# Mutating an antibody Fv against excinuclease ABC subunit C

The target is excinuclease ABC subunit C from Ignavibacteriota, possibly a single domain of this DNA repair protein. The site combines largely hydrophobic strands, neighbouring helices and the C-terminal tail.

Target sequence: METFFTYIIFSPSKNRFYVGSTNDIQRRLNEHNSGQTKSTRPGKPWNLVFLKEFSSKSEAMKLEIKIKKRGIKRFLNDIQPG

Starting Fv: VH: EVQLVESGGGLVQPGKSLKLSCEASGFTVGEAVMHWVRQAPGRGLESVAYIRAYSDKTKYADAVKGRFTVSRDNAKNLLFLQMNILKSEDTAMYYCARQQFWIDYWGQGTMVTVSS VL: DIQMTQSPSSLPASLGDRVTINCQASQDIGYRVNWYQQKPGKAPKLLIYYRLFRADGVPSRFSGSGSGRDSSFTISSLESEDIGSYYCQQMGGSPVTFGPGTKLEIK

Predicted structure:
């Protein structure tokens, strides 16, 4: 079964968040942290702070859009563990 | 720099109460999930209670529900654990811990001994 | 509450050994599994977050793996400074819970 992810990463140095989706979270995080993604290059290194798995690409992208509309910080507040 | 300093531990008799404090610096306690985690001598870590960021919502371990209360004072940057009806099994080192996304900073702990 | 089990409970090992500690949750908790090291007399320290990723400043000999309910923590080549206890922790359910710990000792 193919797996898709919605993820959020955080840059301590820039105090910024980035949200995206991918079918390979390990590869994607490595791409961000090796400077292969232009928009996130200035904020290296990035830490993964949210991960949600889906069985379809469209569902992962829907959550990505929802997070962008909500605001990443506000979304993370909504989902605090416990 | 983030620092957490627990205080208020000591020797107490079963059935009595004790209030622990945690003084935070380098961040605002109301903006982080704050945890109390305990460790009995020679034993593992056990989550006791936590209070959410930006709210007063709390969670408790079953073993302490109804007896312990976590609270905070954002103006003084303090976290508290009120412990009532103490039992010998509550004997432990009590840690204050901060969670931004995961628990990343811990205090050095304060020892609570419940013994007759 | 989500129960966490951990094996082994005690692990004597030699310097340079590859060491693996396993942790299992009572239900699927996603990737919200962390690993902590506690050296004797010290507060715990975060090593691995989200099952897979090293925290800042953690040497590359430490790694995490697994899926579903099952997590593993590995030290690729044991060093004398790695003595202590290791705890897995889940944050996928409420309340958060820790495994019972693994005491790592040099033979």
């Amino acid at each position: 079964m193919e797996t898709f992810f919605t993820y959020i990463i955080f840059s301590p140095s820039k105090n910024r968040f980035y949200v995206g989706s991918t079918n390979d979270i390990q590869r994607r995080l490595n791409e961000h942290n090796s400077g292969q993604t232009k928009s996130t290059r200035p904020g290296k290194p990035w830490n993964l702070v949210f991960l949600k798995e889906f069985s379809s690409k469209s569902e992962a992208m829907k959550l990505e859009i929802k997070i962008k509309k909500r605001g990443i910080k506000r979304f993370l507040n909504d989902i605090q563990p416990g | 720099e983030v620092q957490l300093v627990e205080s208020g531990g000591g020797l107490v008799q079963p059935g009595k109460s004790l209030k622990l404090s945690c003084e935070a610096s380098g961040f605002t306690v109301g903006e982080a999930v704050m945890h109390w985690v305990r460790q009995a001598p020679g034993r593992g870590l056990e989550s006791v209670a936590y209070i959410r960021a930006y709210s007063d919502k709390t969670k408790y371990a079953d073993a302490v529900k109804g007896r312990f209360t976590v609270s905070r004072d954002n103006a003084k940057n303090l976290l508290f654990l009120q412990m009532n009806i103490l039992k010998s099994e509550d004997t432990a080192m009590y840690y204050c811990a901060r969670q931004q996304f995961w628990i990343d900073y811990w205090g050095q702990g304060t020892m609570v001994t419940v013994s007759s | 509450d989500i129960q966490m089990t951990q094996s082994p409970s005690s692990l004597p090992a030699s310097l340079g050994d590859r060491v693996t500690i396993n942790c299992q949750a009572s239900q699927d908790i996603g990737y919200r599994v962390n690993w902590y090291q506690q050296k004797p007399g010290k507060a715990p320290k975060l090593l691995i977050y989200y099952r897979l990723f090293r925290a800042d400043g953690v040497p590359s000999r430490f790694s995490g793996s697994g899926s579903g309910r099952d997590s593993s923590f590995t030290i690729s080549s044991l060093e004398s400074e790695d003595i202590g206890s290791y705890y897995c922790q889940q944050m996928g359910g409420s309340p958060v819970t820790f495994g019972p710990g693994t005491k790592l000792e040099i033979k």

Every structure and binding outcome here is computed, not measured. H: and L: mark the binder's heavy and light chains, each numbered sequentially; unprefixed residues are the target's. Each mutant is built on and compared with the baseline, the best design so far.

## H:K59R and H:F101T

Q: H:Lys59 has no stable target contact, while H:Phe101 rests against Phe10, Phe17 and Val49. How would you rate H:K59R plus H:F101T for predicted binding?

A: Very harmful, most likely. The mutant cannot be placed reliably on the target. Losing the ring's hydrophobic contacts is a plausible cause, but the two mutations are not separated.

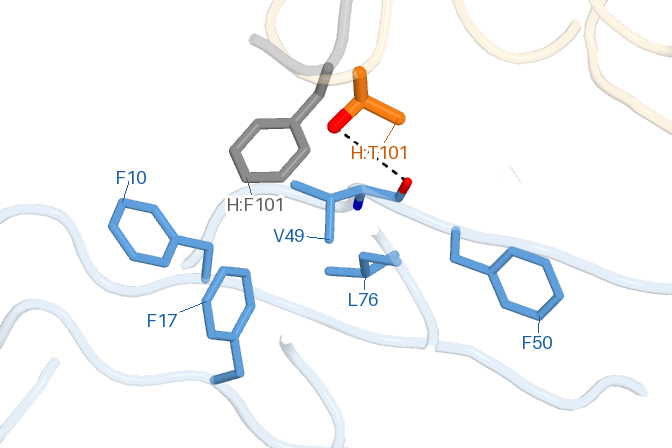
H:F101T near Phe10, Phe17 and Val49, with the old side chain gray, the new one orange and target residues blue. These views use one predicted model apiece and draw its polar contacts as dashes; some don't hold up in repeat predictions, and the text doesn't count them.

## H:R52K

Q: H:Arg52, in CDR-H2, hydrogen-bonds to the Asn77 backbone and lies against Gln80. What verdict would you give H:R52K?

A: Neutral; predicted binding is flat, and arginine stays. Lysine keeps the Gln80 contact without the hydrogen bond, suggesting that this bond adds little.

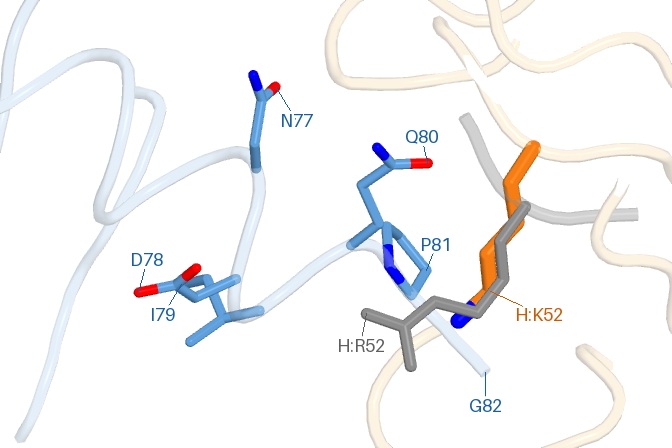
H:R52K beside the target stretch from Asn77 to Gly82.

## L:D56R

Q: L:Asp56, in CDR-L2, only grazes Asn47. Is it correct to say that L:D56R outperforms the baseline?

A: Incorrect; predicted performance is on par, and the mutation is dropped. Arginine finds no lasting contact, so the position is probably too peripheral for charge reversal to matter.

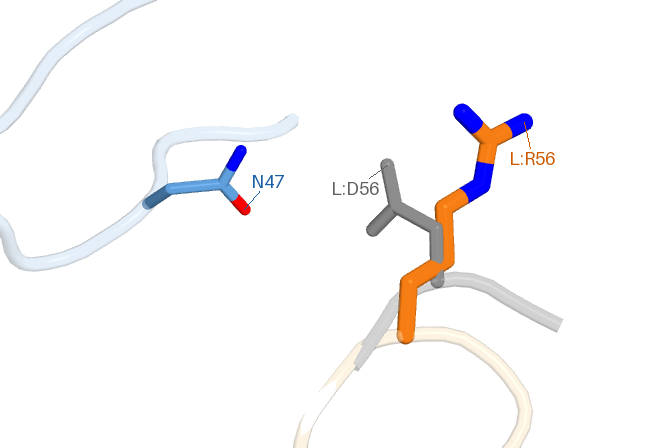
L:D56R beside Asn47.

## H:Y50V

Q: H:Tyr50, in CDR-H2, lies against Pro81 and Gly82 in the tail. If we introduce H:Y50V, should we expect improvement?

A: Yes, improvement is expected, and this becomes the baseline. Valine makes no stable contact itself, but H:Arg52 switches its backbone hydrogen bonding from Asn77 to Gln80 and Gly82. H:Gln99 trades packing against Pro81 for a bond to its backbone. Removing the bulky ring may let the tail settle against these polar partners.

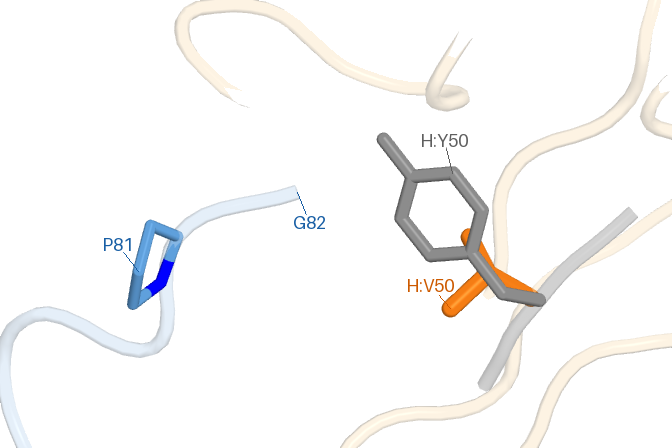
H:Y50V beside Pro81 and Gly82.

## L:R32Q

Q: L:Arg32, in CDR-L1, contacts Pro81. Does L:R32Q retain, exceed or fall short of the baseline's binding?

A: It is predicted to retain it, and the baseline stands. Glutamine only brushes Pro81, so neither that contact nor the charge seems important in this design.

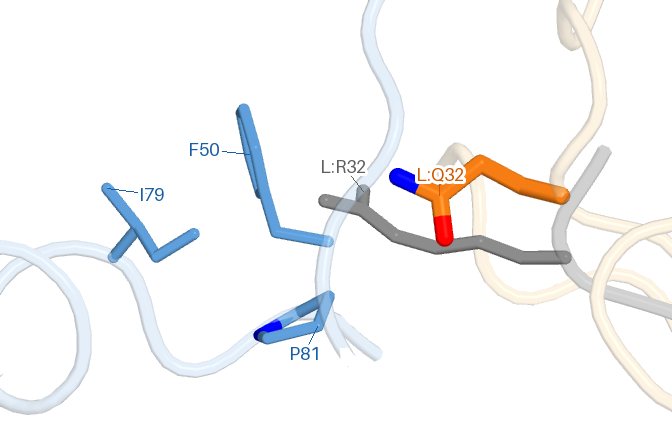
L:R32Q with Phe50, Ile79 and Pro81.

## L:V96Y

Q: L:Val96, in CDR-L3, touches Gly82. Is the L:V96Y mutant worse at binding than the baseline?

A: No, it is predicted to be better and is carried forward. Tyrosine meets Pro81, as does H:Val33, while H:Arg52 gains a Pro81 backbone bond and packing against Gly82. The H:Gln99 bond, the L:Arg32 contact with Pro81 and a bond from L:Tyr49 to the Leu48 backbone disappear. Aromatic rings pair well with proline, which may outweigh those losses.

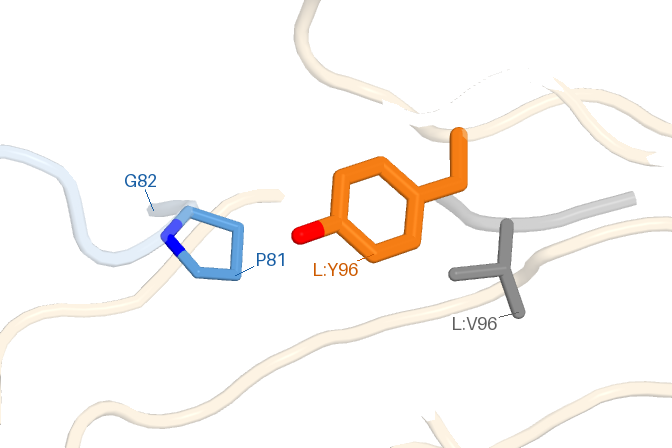
L:V96Y beside Pro81 and Gly82.

## L:Y49D and L:Y50F

Q: Framework residue L:Tyr49 grazes Leu48, and L:Tyr50, in CDR-L2, covers Val49, Phe50 and Leu51. How would you rate L:Y49D plus L:Y50F for predicted binding?

A: Harmful, most likely. Phenylalanine keeps the strand contacts and adds Leu48, while aspartate has no regular partner. A negative charge near hydrophobic surface or the missing L:Tyr50 hydroxyl could be responsible.

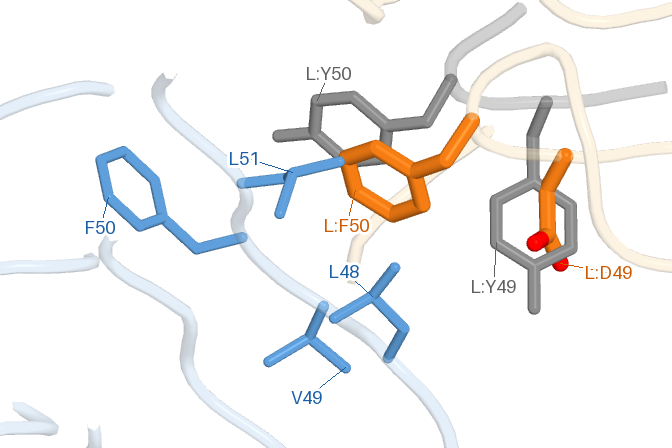
L:Y49D and L:Y50F along the strand from Leu48 to Leu51.

## L:G30L

Q: L:Gly30, in CDR-L1, just reaches Glu53. What verdict would you give L:G30L?

A: Unfavourable; predicted binding goes down. Leucine finds no stable contact, although L:Asp28 no longer sits close to the like-charged Glu53. These contacts do not explain the decline.

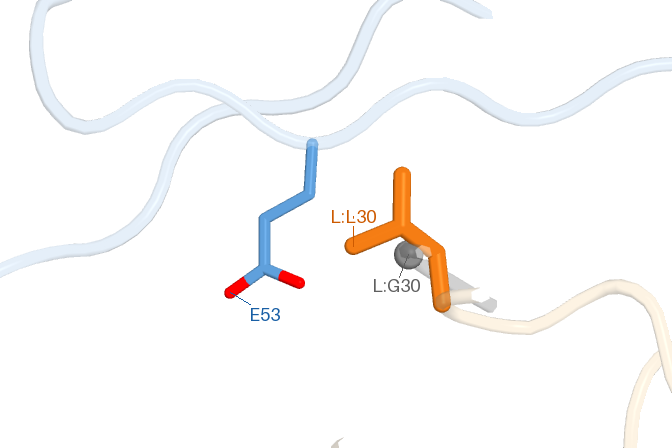
L:G30L beside Glu53.

## H:R52K with H:Val50 and L:Tyr96 present

Q: H:Arg52 now lies along Gln80, Pro81 and Gly82, hydrogen-bonding to each backbone. Is it correct to say that H:R52K outperforms this baseline?

A: Incorrect; it is predicted to underperform by a wide margin. Lysine keeps only the Gln80 bond and Gly82 packing. Its single amine probably cannot span the carbonyls that arginine's broad guanidinium reaches. The same mutation is neutral before this network forms, so context matters.

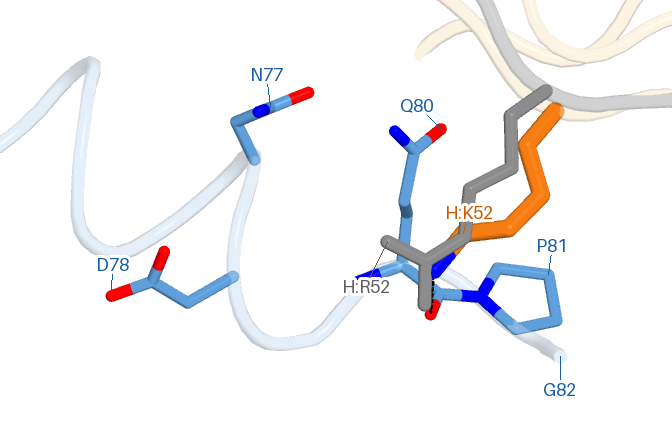
H:R52K with Asn77, Asp78, Gln80, Pro81 and Gly82.

## L:Y50E

Q: L:Tyr50 lies across Val49, Phe50 and Leu51. If we introduce L:Y50E, should we expect improvement?

A: No, expect a decline. Glutamate touches Leu48 and bonds to the Leu51 backbone, and L:Tyr31 bonds to Glu53. H:Arg52 exchanges its Gln80 and Gly82 bonds for Asn77. The new polar contacts apparently cannot replace a ring covering hydrophobic surface.

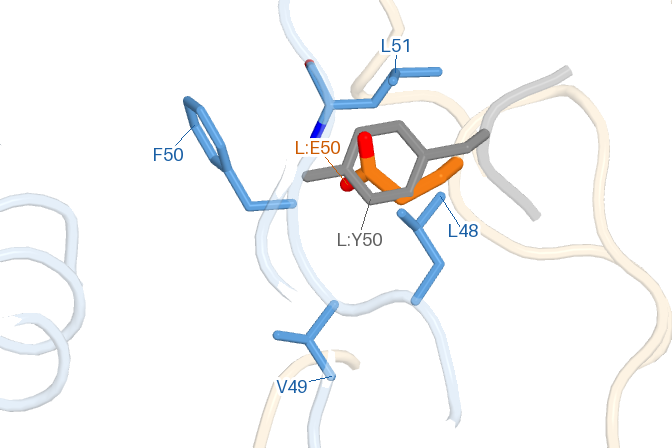
L:Y50E against Leu48, Val49, Phe50 and Leu51.

## H:W102F and L:Y49R

Q: H:Trp102, in CDR-H3, contacts Leu48 and Val49, while L:Tyr49 skims Leu48. Does H:W102F plus L:Y49R retain, exceed or fall short of the baseline's binding?

A: It is predicted to exceed it greatly and becomes the baseline. Phenylalanine keeps Val49, arginine lightly touches Asn47 and Leu48, and L:Tyr50 gains Leu48. The smaller ring may let the strand seat better, but neither mutation can be credited alone.

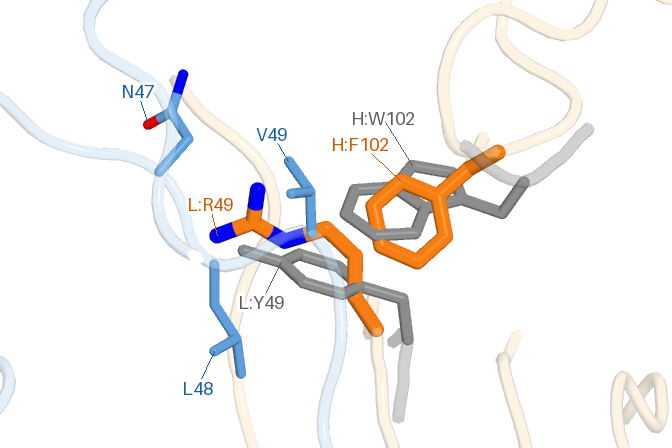
H:W102F and L:Y49R near Asn47, Leu48 and Val49.

## H:F101S

Q: H:Phe101, in CDR-H3, sits against Phe10, Phe17 and Val49. How would you rate H:F101S for predicted binding?

A: Very harmful, most likely. Serine touches Val49 and bonds to its backbone but loses Phe10 and Phe17, and H:Phe102 loses Val49. As with the earlier threonine, a small polar side chain seems unable to cover this aromatic patch.

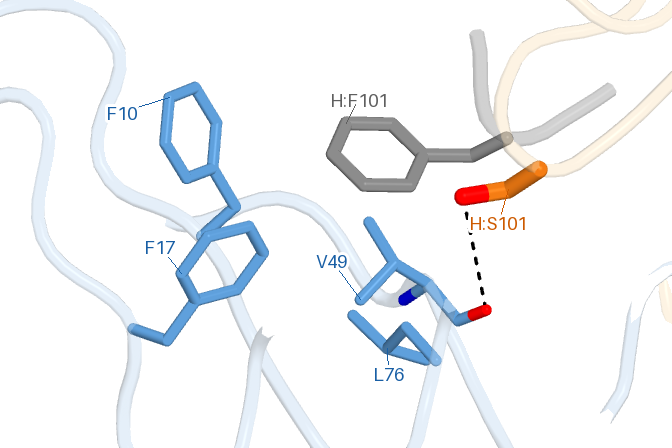
H:F101S with Phe10, Phe17, Val49 and Leu76.

## H:V50E

Q: In the current baseline, H:Val50 rests against Pro81. What verdict would you give H:V50E?

A: Unfavourable; predicted binding goes down. Glutamate only skims Pro81 and Gly82. H:Arg52 trades its Gly82 bond for one to the Asp78 backbone and gains Pro81 packing. The acid may disturb the tail's hydrogen bonds where compact, nonpolar valine leaves them room.

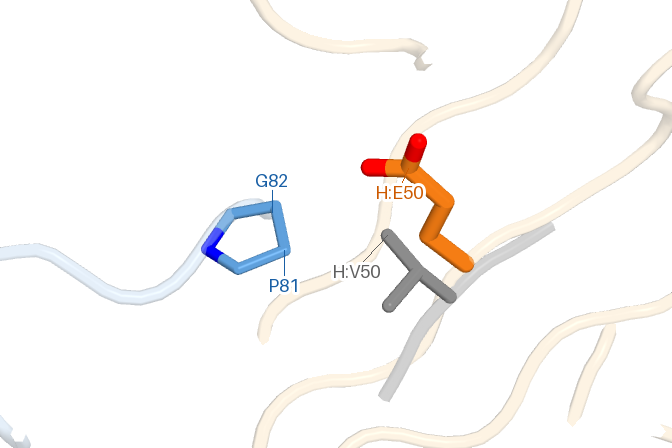
H:V50E beside Pro81 and Gly82.

## L:R32Y and L:Y50V

Q: L:Arg32 now forms a salt bridge with Glu53, close to the like-charged Lys52, and L:Tyr50 spans Leu48 to Leu51. Is it correct to say that L:R32Y plus L:Y50V outperforms the baseline?

A: Incorrect; it is predicted to underperform badly. L:Tyr32 bonds to the Leu51 backbone, L:Val50 reaches only Leu51, and H:Arg52 loses its Gln80 and Gly82 bonds. Reduced strand coverage and the missing salt bridge may both contribute, despite new backbone bonds elsewhere.

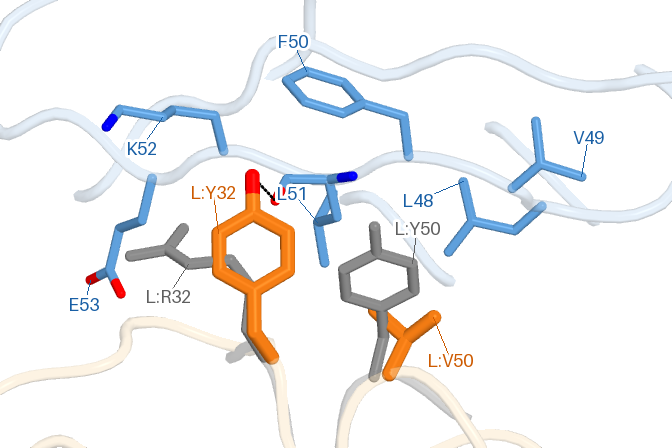
L:R32Y and L:Y50V along the strand from Leu48 to Glu53.

## H:Y54T and L:Y50M

Q: H:Tyr54, in CDR-H2, brushes Asn77, while L:Tyr50 covers Leu48 to Leu51. If we introduce H:Y54T and L:Y50M, should we expect improvement?

A: No, expect a decline. Threonine has no lasting contact, and methionine misses Leu51. The H:Ala53 backbone bond to Gln80 and the L:Phe53 contact with Gln26 also go. Flexible methionine may be a poor substitute for the ring, though either mutation could be responsible.

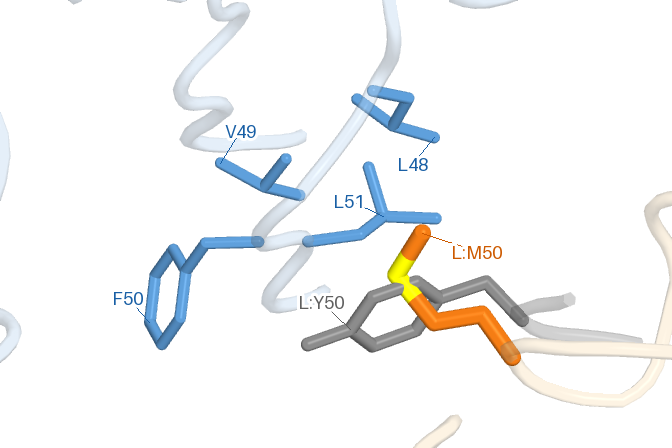
L:Y50M against Leu48, Val49, Phe50 and Leu51.

## The final design and what the target wants

The best design carries H:Y50V, H:W102F, L:Y49R and L:V96Y. It is predicted to bind far better than the start, with a confidently modelled interface.

Final Fv: VH: EVQLVESGGGLVQPGKSLKLSCEASGFTVGEAVMHWVRQAPGRGLESVAVIRAYSDKTKYADAVKGRFTVSRDNAKNLLFLQMNILKSEDTAMYYCARQQFFIDYWGQGTMVTVSS VL: DIQMTQSPSSLPASLGDRVTINCQASQDIGYRVNWYQQKPGKAPKLLIRYRLFRADGVPSRFSGSGSGRDSSFTISSLESEDIGSYYCQQMGGSPYTFGPGTKLEIK

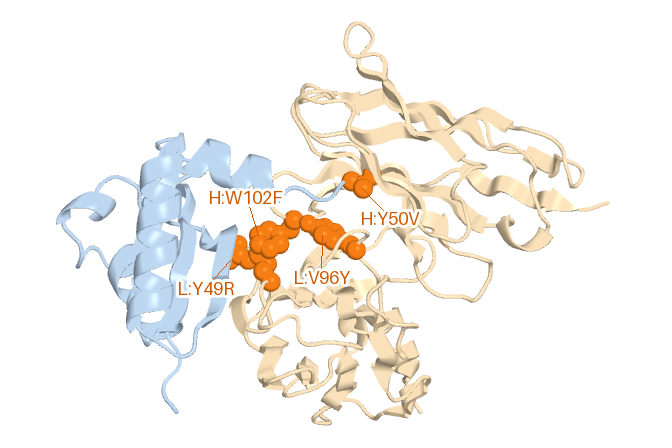
The final complex, with the target pale blue, the binder pale orange and the mutated side chains as orange spheres.

On the strands, the predictions favour aromatic cover: H:Phe101 against Phe10, Phe17 and Val49, and L:Tyr50 across Leu48 to Leu51. L:Tyr31 and L:Phe53 extend this cover, though neither is tested. H:Phe102 and L:Arg49 are favoured as a pair.

At the tail, they favour H:Arg52 bonding to the backbone from Gln80 to Gly82, with small, nonpolar H:Val50 and aromatic L:Tyr96 against Pro81.

They argue against small polar residues at H:101, tyrosine or glutamate at H:50, leucine at L:30, and lysine at H:52 once the tail network forms. Every mutant replacing L:Tyr50 is also predicted to be worse, although only glutamate is tested alone. Above all, avoid trading aromatic cover of the strands for a backbone hydrogen bond.